# Designing a minibinder for a bacterial CMP/dCMP-type deaminase domain-containing protein

Target sequence: MNKQTKENLIRRAMDEAEKGIKKSNSPFGAILTDKKGSIVEVAHNTSKTDCDPTAHAEINLLRKAGKKYKTRVLEEYCLFSNAESCSMCMSAAIKAGITFFYFGAPSEKSMDPYVTVFDLAKKSKRKLHIETGILKKECMEQIKRGRNKLLK

Starting binder: SQTLVIIIERGMMVMIRNVDADDMDEISEKLDKVLEEYPDIDEEELREKAREIAREYGLEPDDVIVEQ

Co-folded model of the target and the binder:
């Protein structure tokens, strides 16, 4: 999957994040693709609007894909997000069989529990491929702006 | 700059930091070929091979982390 395709897919995750930001949800989006980069599902954080602390972009994404394909196993797909996933979401994605991960912004040190995608990847029984820092500056700026909007 | 991480089924992690986005796919492919050619490679040998690849792209030895 070439550089331009990866950047375009991170921008699509940012577009999803923007939809959540407009509804005062946390500033996170996620895209699921096949191995060629064709989009299969999209989602954003709905924790506030759904009153559900687990309704992160990645969790919503995995649930939608599972329903669409009537399966609990998503081995043939790649996950893109404008931010490195928290431990809940990364564990869920690994459990679903996802082995290709592409992220924009790094984990914030204030994350609780502070368990990074790398910490969890080391515990996986599967061969994983992880790339981070895709459009890092733009993703970090979006997340900062989205968080500032929530404080108003 | 970006970071590439590959987890090997034996629980060994290879991380290469500061990768230029234009070089990512070539570095990833070269590393995959090392793992295919040396399926029993140990941590020290893998670190040396990964550092050889990193050097071809102007990266420093400390940009390569291999651990189990």
């Amino acid at each position: 999957m070439n550089k331009q395709t990866k950047e375009n897919l991170i921008r699509r995750a940012m577009d999803e994040a923007e939809k959540g930001i407009k509804k005062s949800n946390s500033p996170f989006g996620a895209i699921l693709t096949d191995k060629k980069g064709s989009i299969v599902e999209v989602a954003h954080n709905t924790s506030k609007t759904d009153c559900d602390p687990t309704a992160h972009a990645e969790i919503n994404l995995l649930r939608k894909a599972g329903k669409k394909y009537k399966t609990r196993v998503l081995e043939e797909y790649c996950l893109f997000s404008n931010a490195e996933s928290c431990s809940m979401c990364m564990s869920a994605a690994i459990k679903a069989g996802i082995t290709f991960f592409y992220f924009g912004a790094p984990s914030e040190k204030s994350m609780d529990p502070y368990v990074t995608v790398f910490d969890l990847a080391k515990k996986s029984k599967r061969k994983l491929h992880i790339e981070t820092g895709i459009l890092k500056k733009e993703c970090m700026e979006q997340i900062k702006r989205g968080r500032n909007k929530l404080l108003k | 700059s970006q970071t590439l991480v590959i987890i090997i089924e034996r629980g060994m992690m290879v991380m290469i930091r500061n990768v230029d986005a234009d070089d990512m796919d070539e570095i990833s492919e070269k590393l995959d070929k090392v793992l295919e050619e040396y399926p029993d490679i140990d941590e020290e040998e893998l670190r040396e091979k990964a550092r050889e690849i990193a050097r071809e792209y102007g990266l420093e030895p400390d940009d390569v982390i291999v651990e189990q």

All structures and binding effects here are computational predictions, not experimental measurements.

## Around the target's Lys122

The first design carried M13L, on the binder's second strand, where Met13 rested against the target's Lys122. Put simply, the mutation was predicted to make the binder stick less tightly. Leu13 still met Lys122, and new contacts elsewhere did not compensate. Flexible methionine may fit alongside lysine better than branched leucine does.

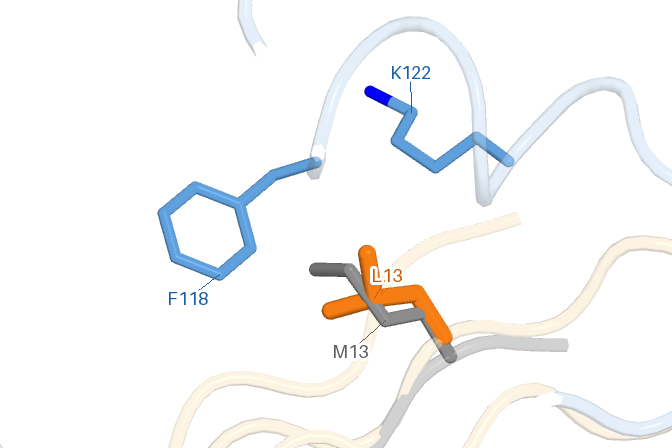
M13L near the target's Phe118 and Lys122, with the old side chain in gray, the new one in orange and target residues in blue. The close-ups each come from a single predicted structure, whose polar contacts are dashed; the text follows the consensus of the predictions, so the two can differ.

Next came I7Q, on the first strand. Ile7 touched the target's Ala121 and Leu128 and shared a backbone hydrogen bond with Leu128. With glutamine engineered in, the modelled binder was an essentially unchanged partner. Gln7 kept those contacts, reached the target's Lys122 and hydrogen-bonded to the backbone of its Ser124. The cost of removing a polar group from water may have offset these gains.

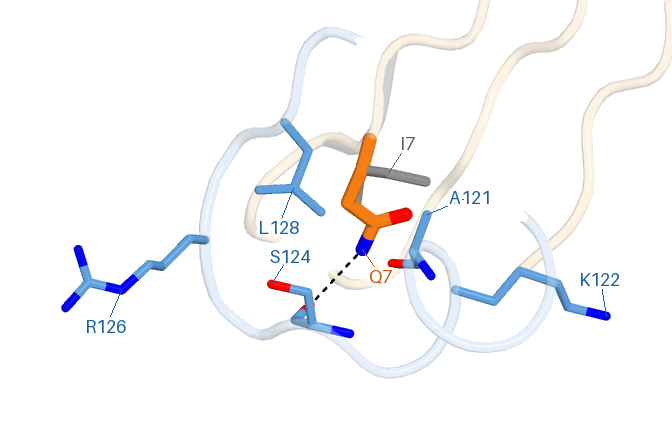
I7Q with the target's Ala121, Lys122, Ser124, Arg126 and Leu128.

## The binder's first helix and the loop at Glu9

A21G removed a methyl group on the first helix that leaned on the target's Lys3. The predicted effect on binding was neutral. Gly21 only grazed Lys3, suggesting that the methyl contributed little.

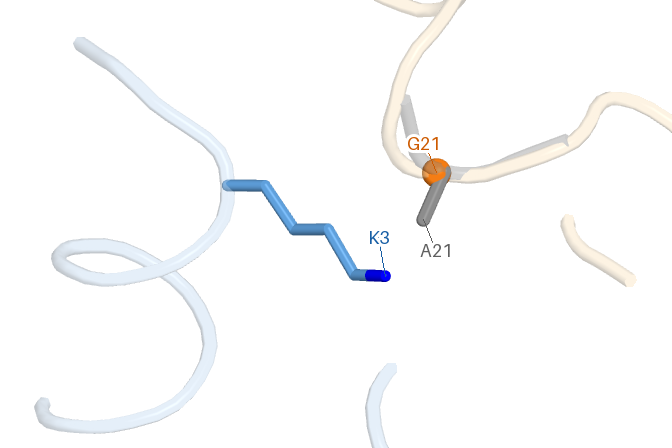
A21G beside the target's Lys3.

E9R reversed the charge of a loop residue that lay against the target's Lys127. Our model estimated that it greatly diminished binding. Arg9 found no lasting contact, probably because the target's Lys125, Arg126 and Lys127 repel another positive charge.

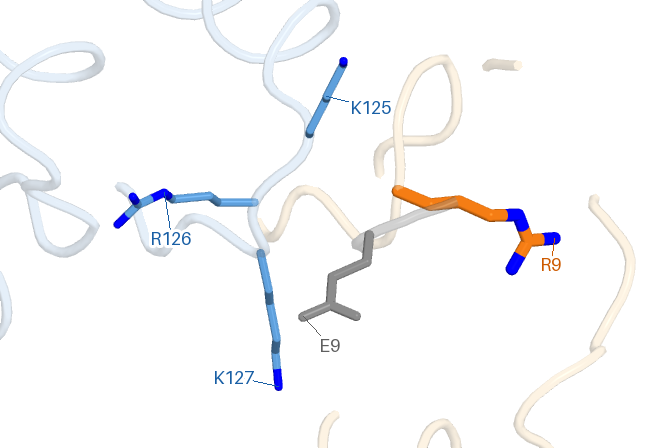
E9R with the target's Lys125, Arg126 and Lys127.

A21V enlarged the alanine next to the target's Lys3. In short, the binder was predicted to stick far less tightly, and the complex could not be modelled reliably. Since glycine was tolerated, the site may lack room for a branched side chain, which also sits poorly in a helix.

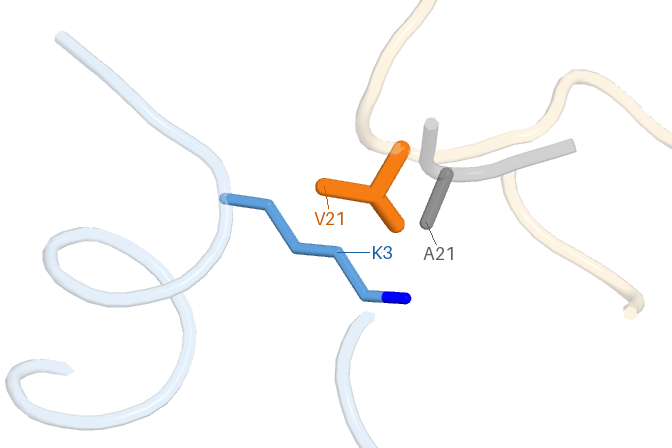
A21V beside the target's Lys3.

E9H swapped the glutamate beside the target's Lys127 for a mostly uncharged ring. The result was a looser partner in the prediction. His9 left Lys127 and merely brushed the target's Lys125. Both replacements here gave up a negative charge, which likely suits this basic loop.

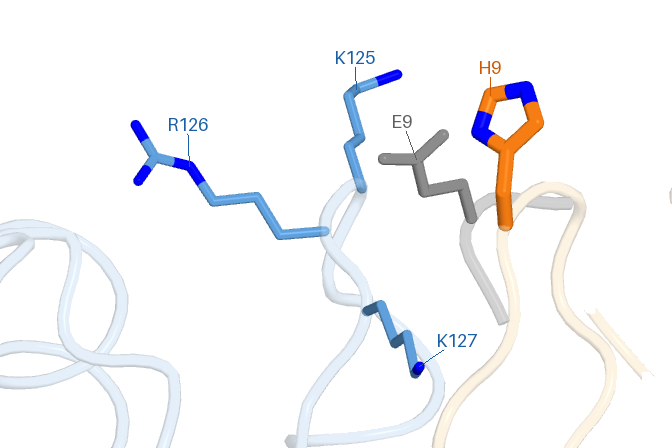
E9H with the target's Lys125, Arg126 and Lys127.

## The binder's first strand

Q2V shortened a side chain that lay across the target's Thr132, Gly133 and Ile134. Its computed effect on binding was negative. Val2 made only faint contact with the target's Glu131, Thr132 and Ile134, and may lack the reach to cover this surface.

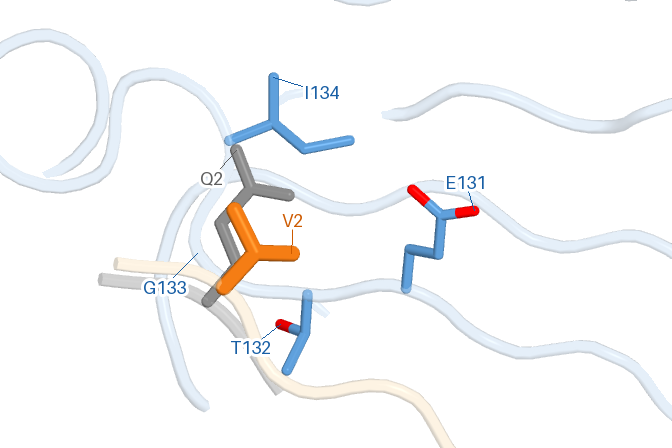
Q2V with the target's Glu131 through Ile134.

Q2F replaced the same glutamine with an aromatic ring. Our model estimated that binding fell sharply, and it gave no dependable arrangement for the pair. With both a smaller and a bulkier hydrophobic residue faring worse, glutamine's slender shape or polar tip may matter.

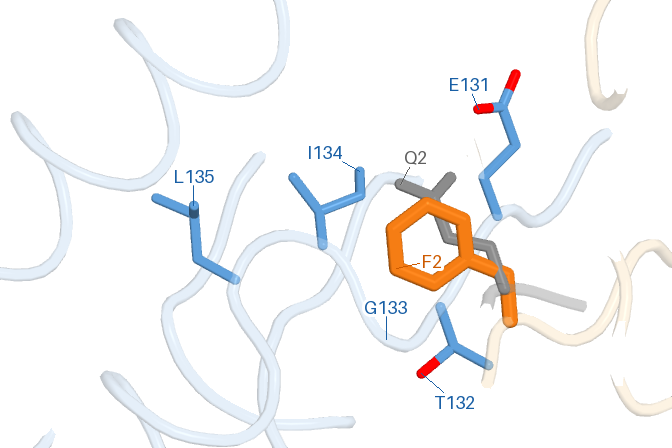
Q2F with the target's Glu131 through Leu135.

I6P changed a mid-strand residue that only skimmed the target's Lys127, Leu128 and His129. Put simply, the binder was expected to stick much less tightly. Its placement on the target became uncertain. Proline lacks a backbone NH and restricts the chain, so it probably distorted the strand between Val5 and Ile7, both hydrogen-bonded to the target.

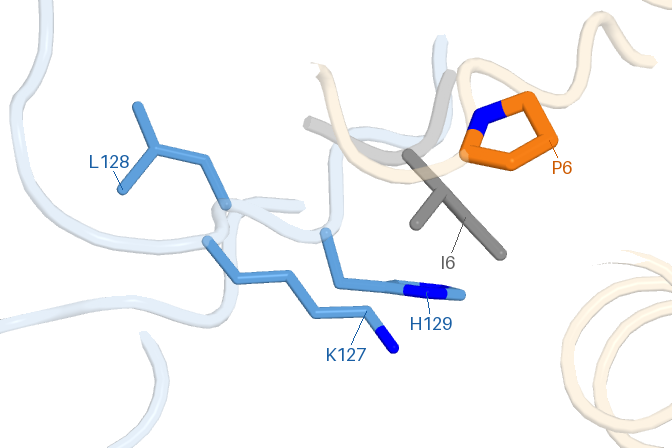
I6P with the target's Lys127, Leu128 and His129.

L4F enlarged a leucine in light contact with the target's His129, Ile130 and Glu131. With it built in, the binder became a far looser predicted partner. Phe4 met the target's Thr132, but the binder's Gln2 lost Gly133 and Ile134, and its Ile7 lost the backbone bond to Leu128. The ring seems to have pushed the paired strands out of alignment.

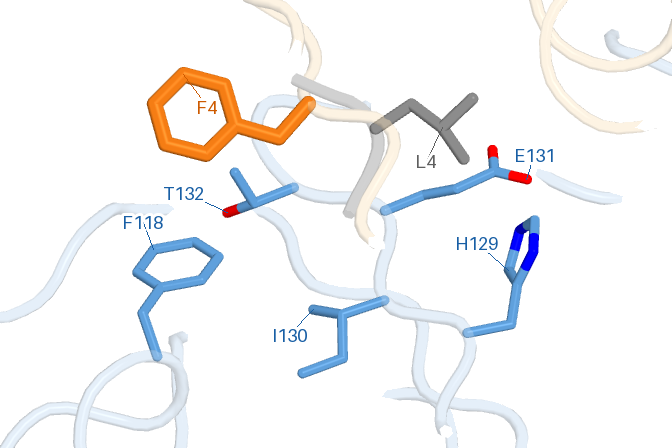
L4F with the target's Phe118 and His129 through Thr132.

## Salt bridges to Lys3 and Lys122

D22E lengthened an acidic residue on the first helix that formed a salt bridge with the target's Lys3. The modelled effect on binding was neutral. Glu22 kept the bridge and also nestled against the lysine, which is presumably flexible enough to meet either acid.

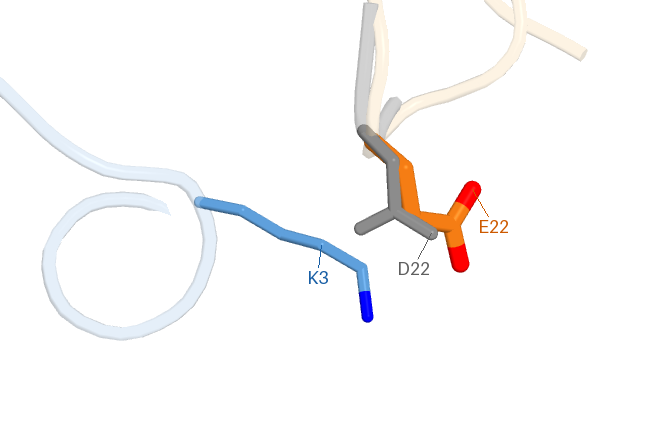
D22E beside the target's Lys3.

E67Q neutralized a third-strand glutamate that touched the target's Lys122 and formed a salt bridge with it. Our model estimated that binding hardly changed. Gln67 held the contact through a hydrogen bond, apparently an adequate substitute. The starting binder remained the current lead.

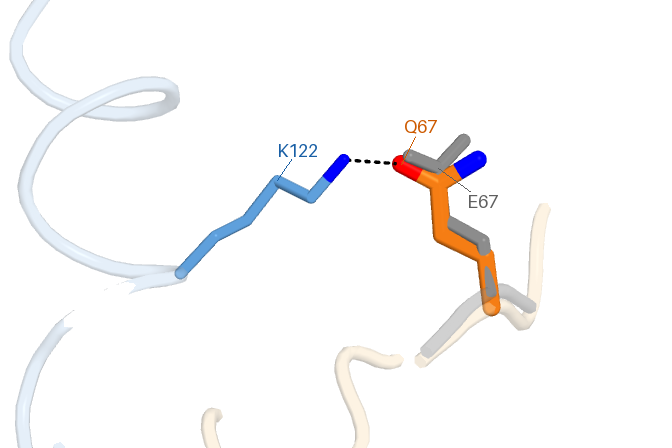
E67Q beside the target's Lys122.

## Along the paired strands

I7V trimmed one carbon from the isoleucine that met the target's Ala121 and Leu128. Simply put, the binder was predicted to stick more tightly, and this design became the current lead. Val7 kept both contacts and the backbone bond, so these do not explain the gain. Valine may just fit more comfortably than the longer isoleucine or glutamine.

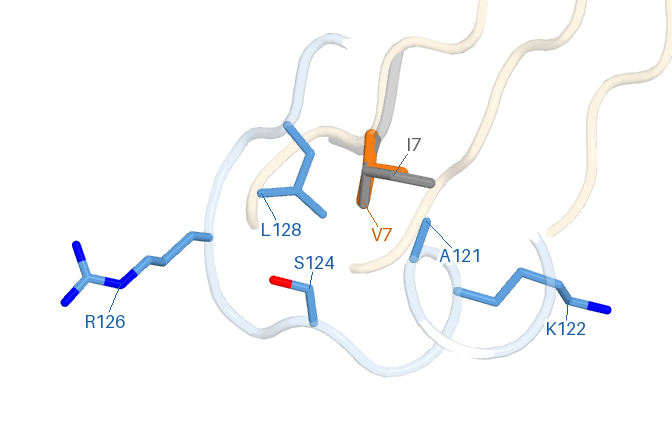
I7V with the target's Ala121, Lys122, Ser124, Arg126 and Leu128.

I8T was added to that lead, at an isoleucine with no persistent target contact. With threonine engineered in, the target gained a tighter predicted partner, and this design became the current lead. Thr8 lightly touched the target's Arg126 and Lys127, while the binder's Asp32 lost its salt bridge to Lys127. These contacts offer no clear explanation, though a small, polar, strand-friendly residue may suit these charged neighbors.

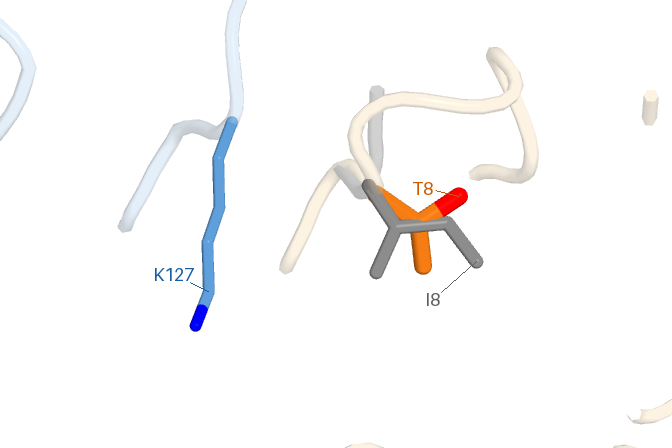
I8T beside the target's Lys127.

Q2K put a positive charge on the current lead's Gln2, which rested on the target's Gly133 and Ile134. The predicted effect on binding was strongly negative. Lys2 kept both contacts, while the binder's Asp32 regained its bridge and its Glu9 reached the target's Arg126. None of that accounts for the drop, but like valine and phenylalanine, lysine lacks the amide this site may prefer.

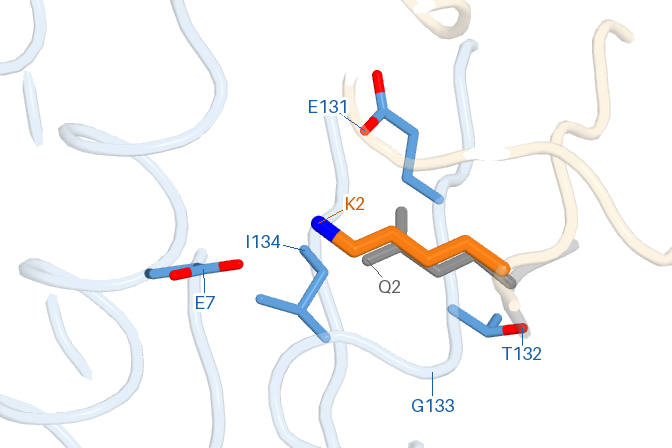
Q2K with the target's Glu7 and Glu131 through Ile134.

S1D altered the current lead's first residue, which just grazed the target's Gly133 and Lys136. Our model estimated that it left binding about the same. Asp1 held no stable contact, suggesting that this terminus contributes little.

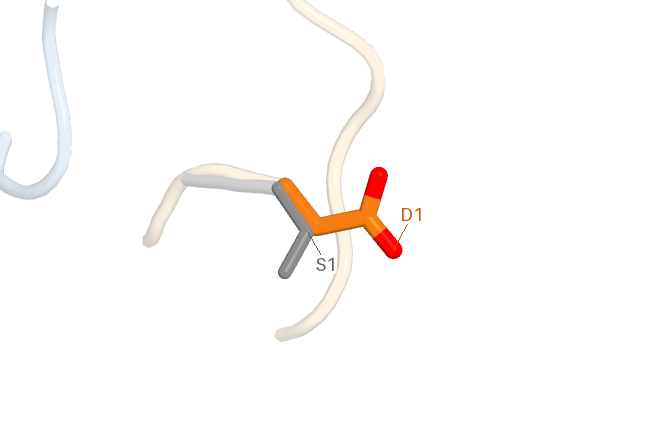
S1D, with no target residue near enough to be drawn.

V5M lengthened a valine that, in the current lead, touched the target's Phe118 and Ile130 and bonded to the Ile130 backbone. Put simply, the binder was predicted to stick about as before, so the mutation was not kept. Met5 preserved those interactions, although the binder's Val7 lost its packing against Leu128. This hydrophobic patch seems to accept either side chain.

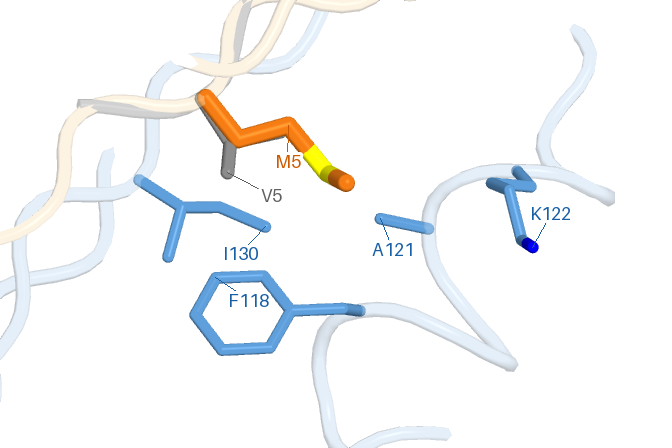
V5M with the target's Phe118, Ala121, Lys122 and Ile130.

## The whole interface

The best design combined I7V and I8T. It had a confidently modelled interface and was predicted to bind far better than the starting binder.

Final binder: SQTLVIVTERGMMVMIRNVDADDMDEISEKLDKVLEEYPDIDEEELREKAREIAREYGLEPDDVIVEQ

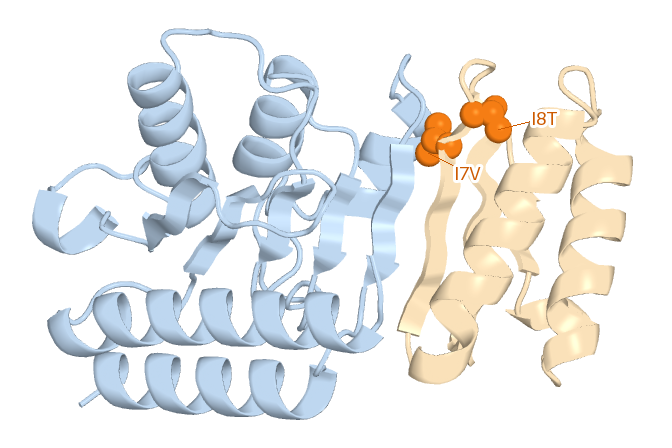
The final complex, with the target in pale blue, the binder in pale orange and side chains that differ from the start as orange spheres.

The predictions favor a binder strand whose residues 3, 5 and 7 make backbone hydrogen bonds to the target's Thr132, Ile130 and Leu128. Position 5 suits valine or methionine against the target's Phe118 and Ile130, with the binder's Met15 also covering Phe118. Valine did best at position 7, against the target's Ala121 and Leu128, and threonine was preferred to isoleucine at 8. Glutamine at 2 beat every replacement tried.

Around that strand, the predictions favor acidic or polar partners for the target's lysines: Glu9 by Lys127, either acid at 22 by Lys3, and glutamate or glutamine at 67 by Lys122. The binder's Asp25 also bridged to Lys6, though it was never varied. Position 13 preferred methionine, and 21 accepted alanine or glycine. The modelled results argue most strongly against proline at 6, phenylalanine at 2 or 4, valine at 21, and positive charge at 2 or 9.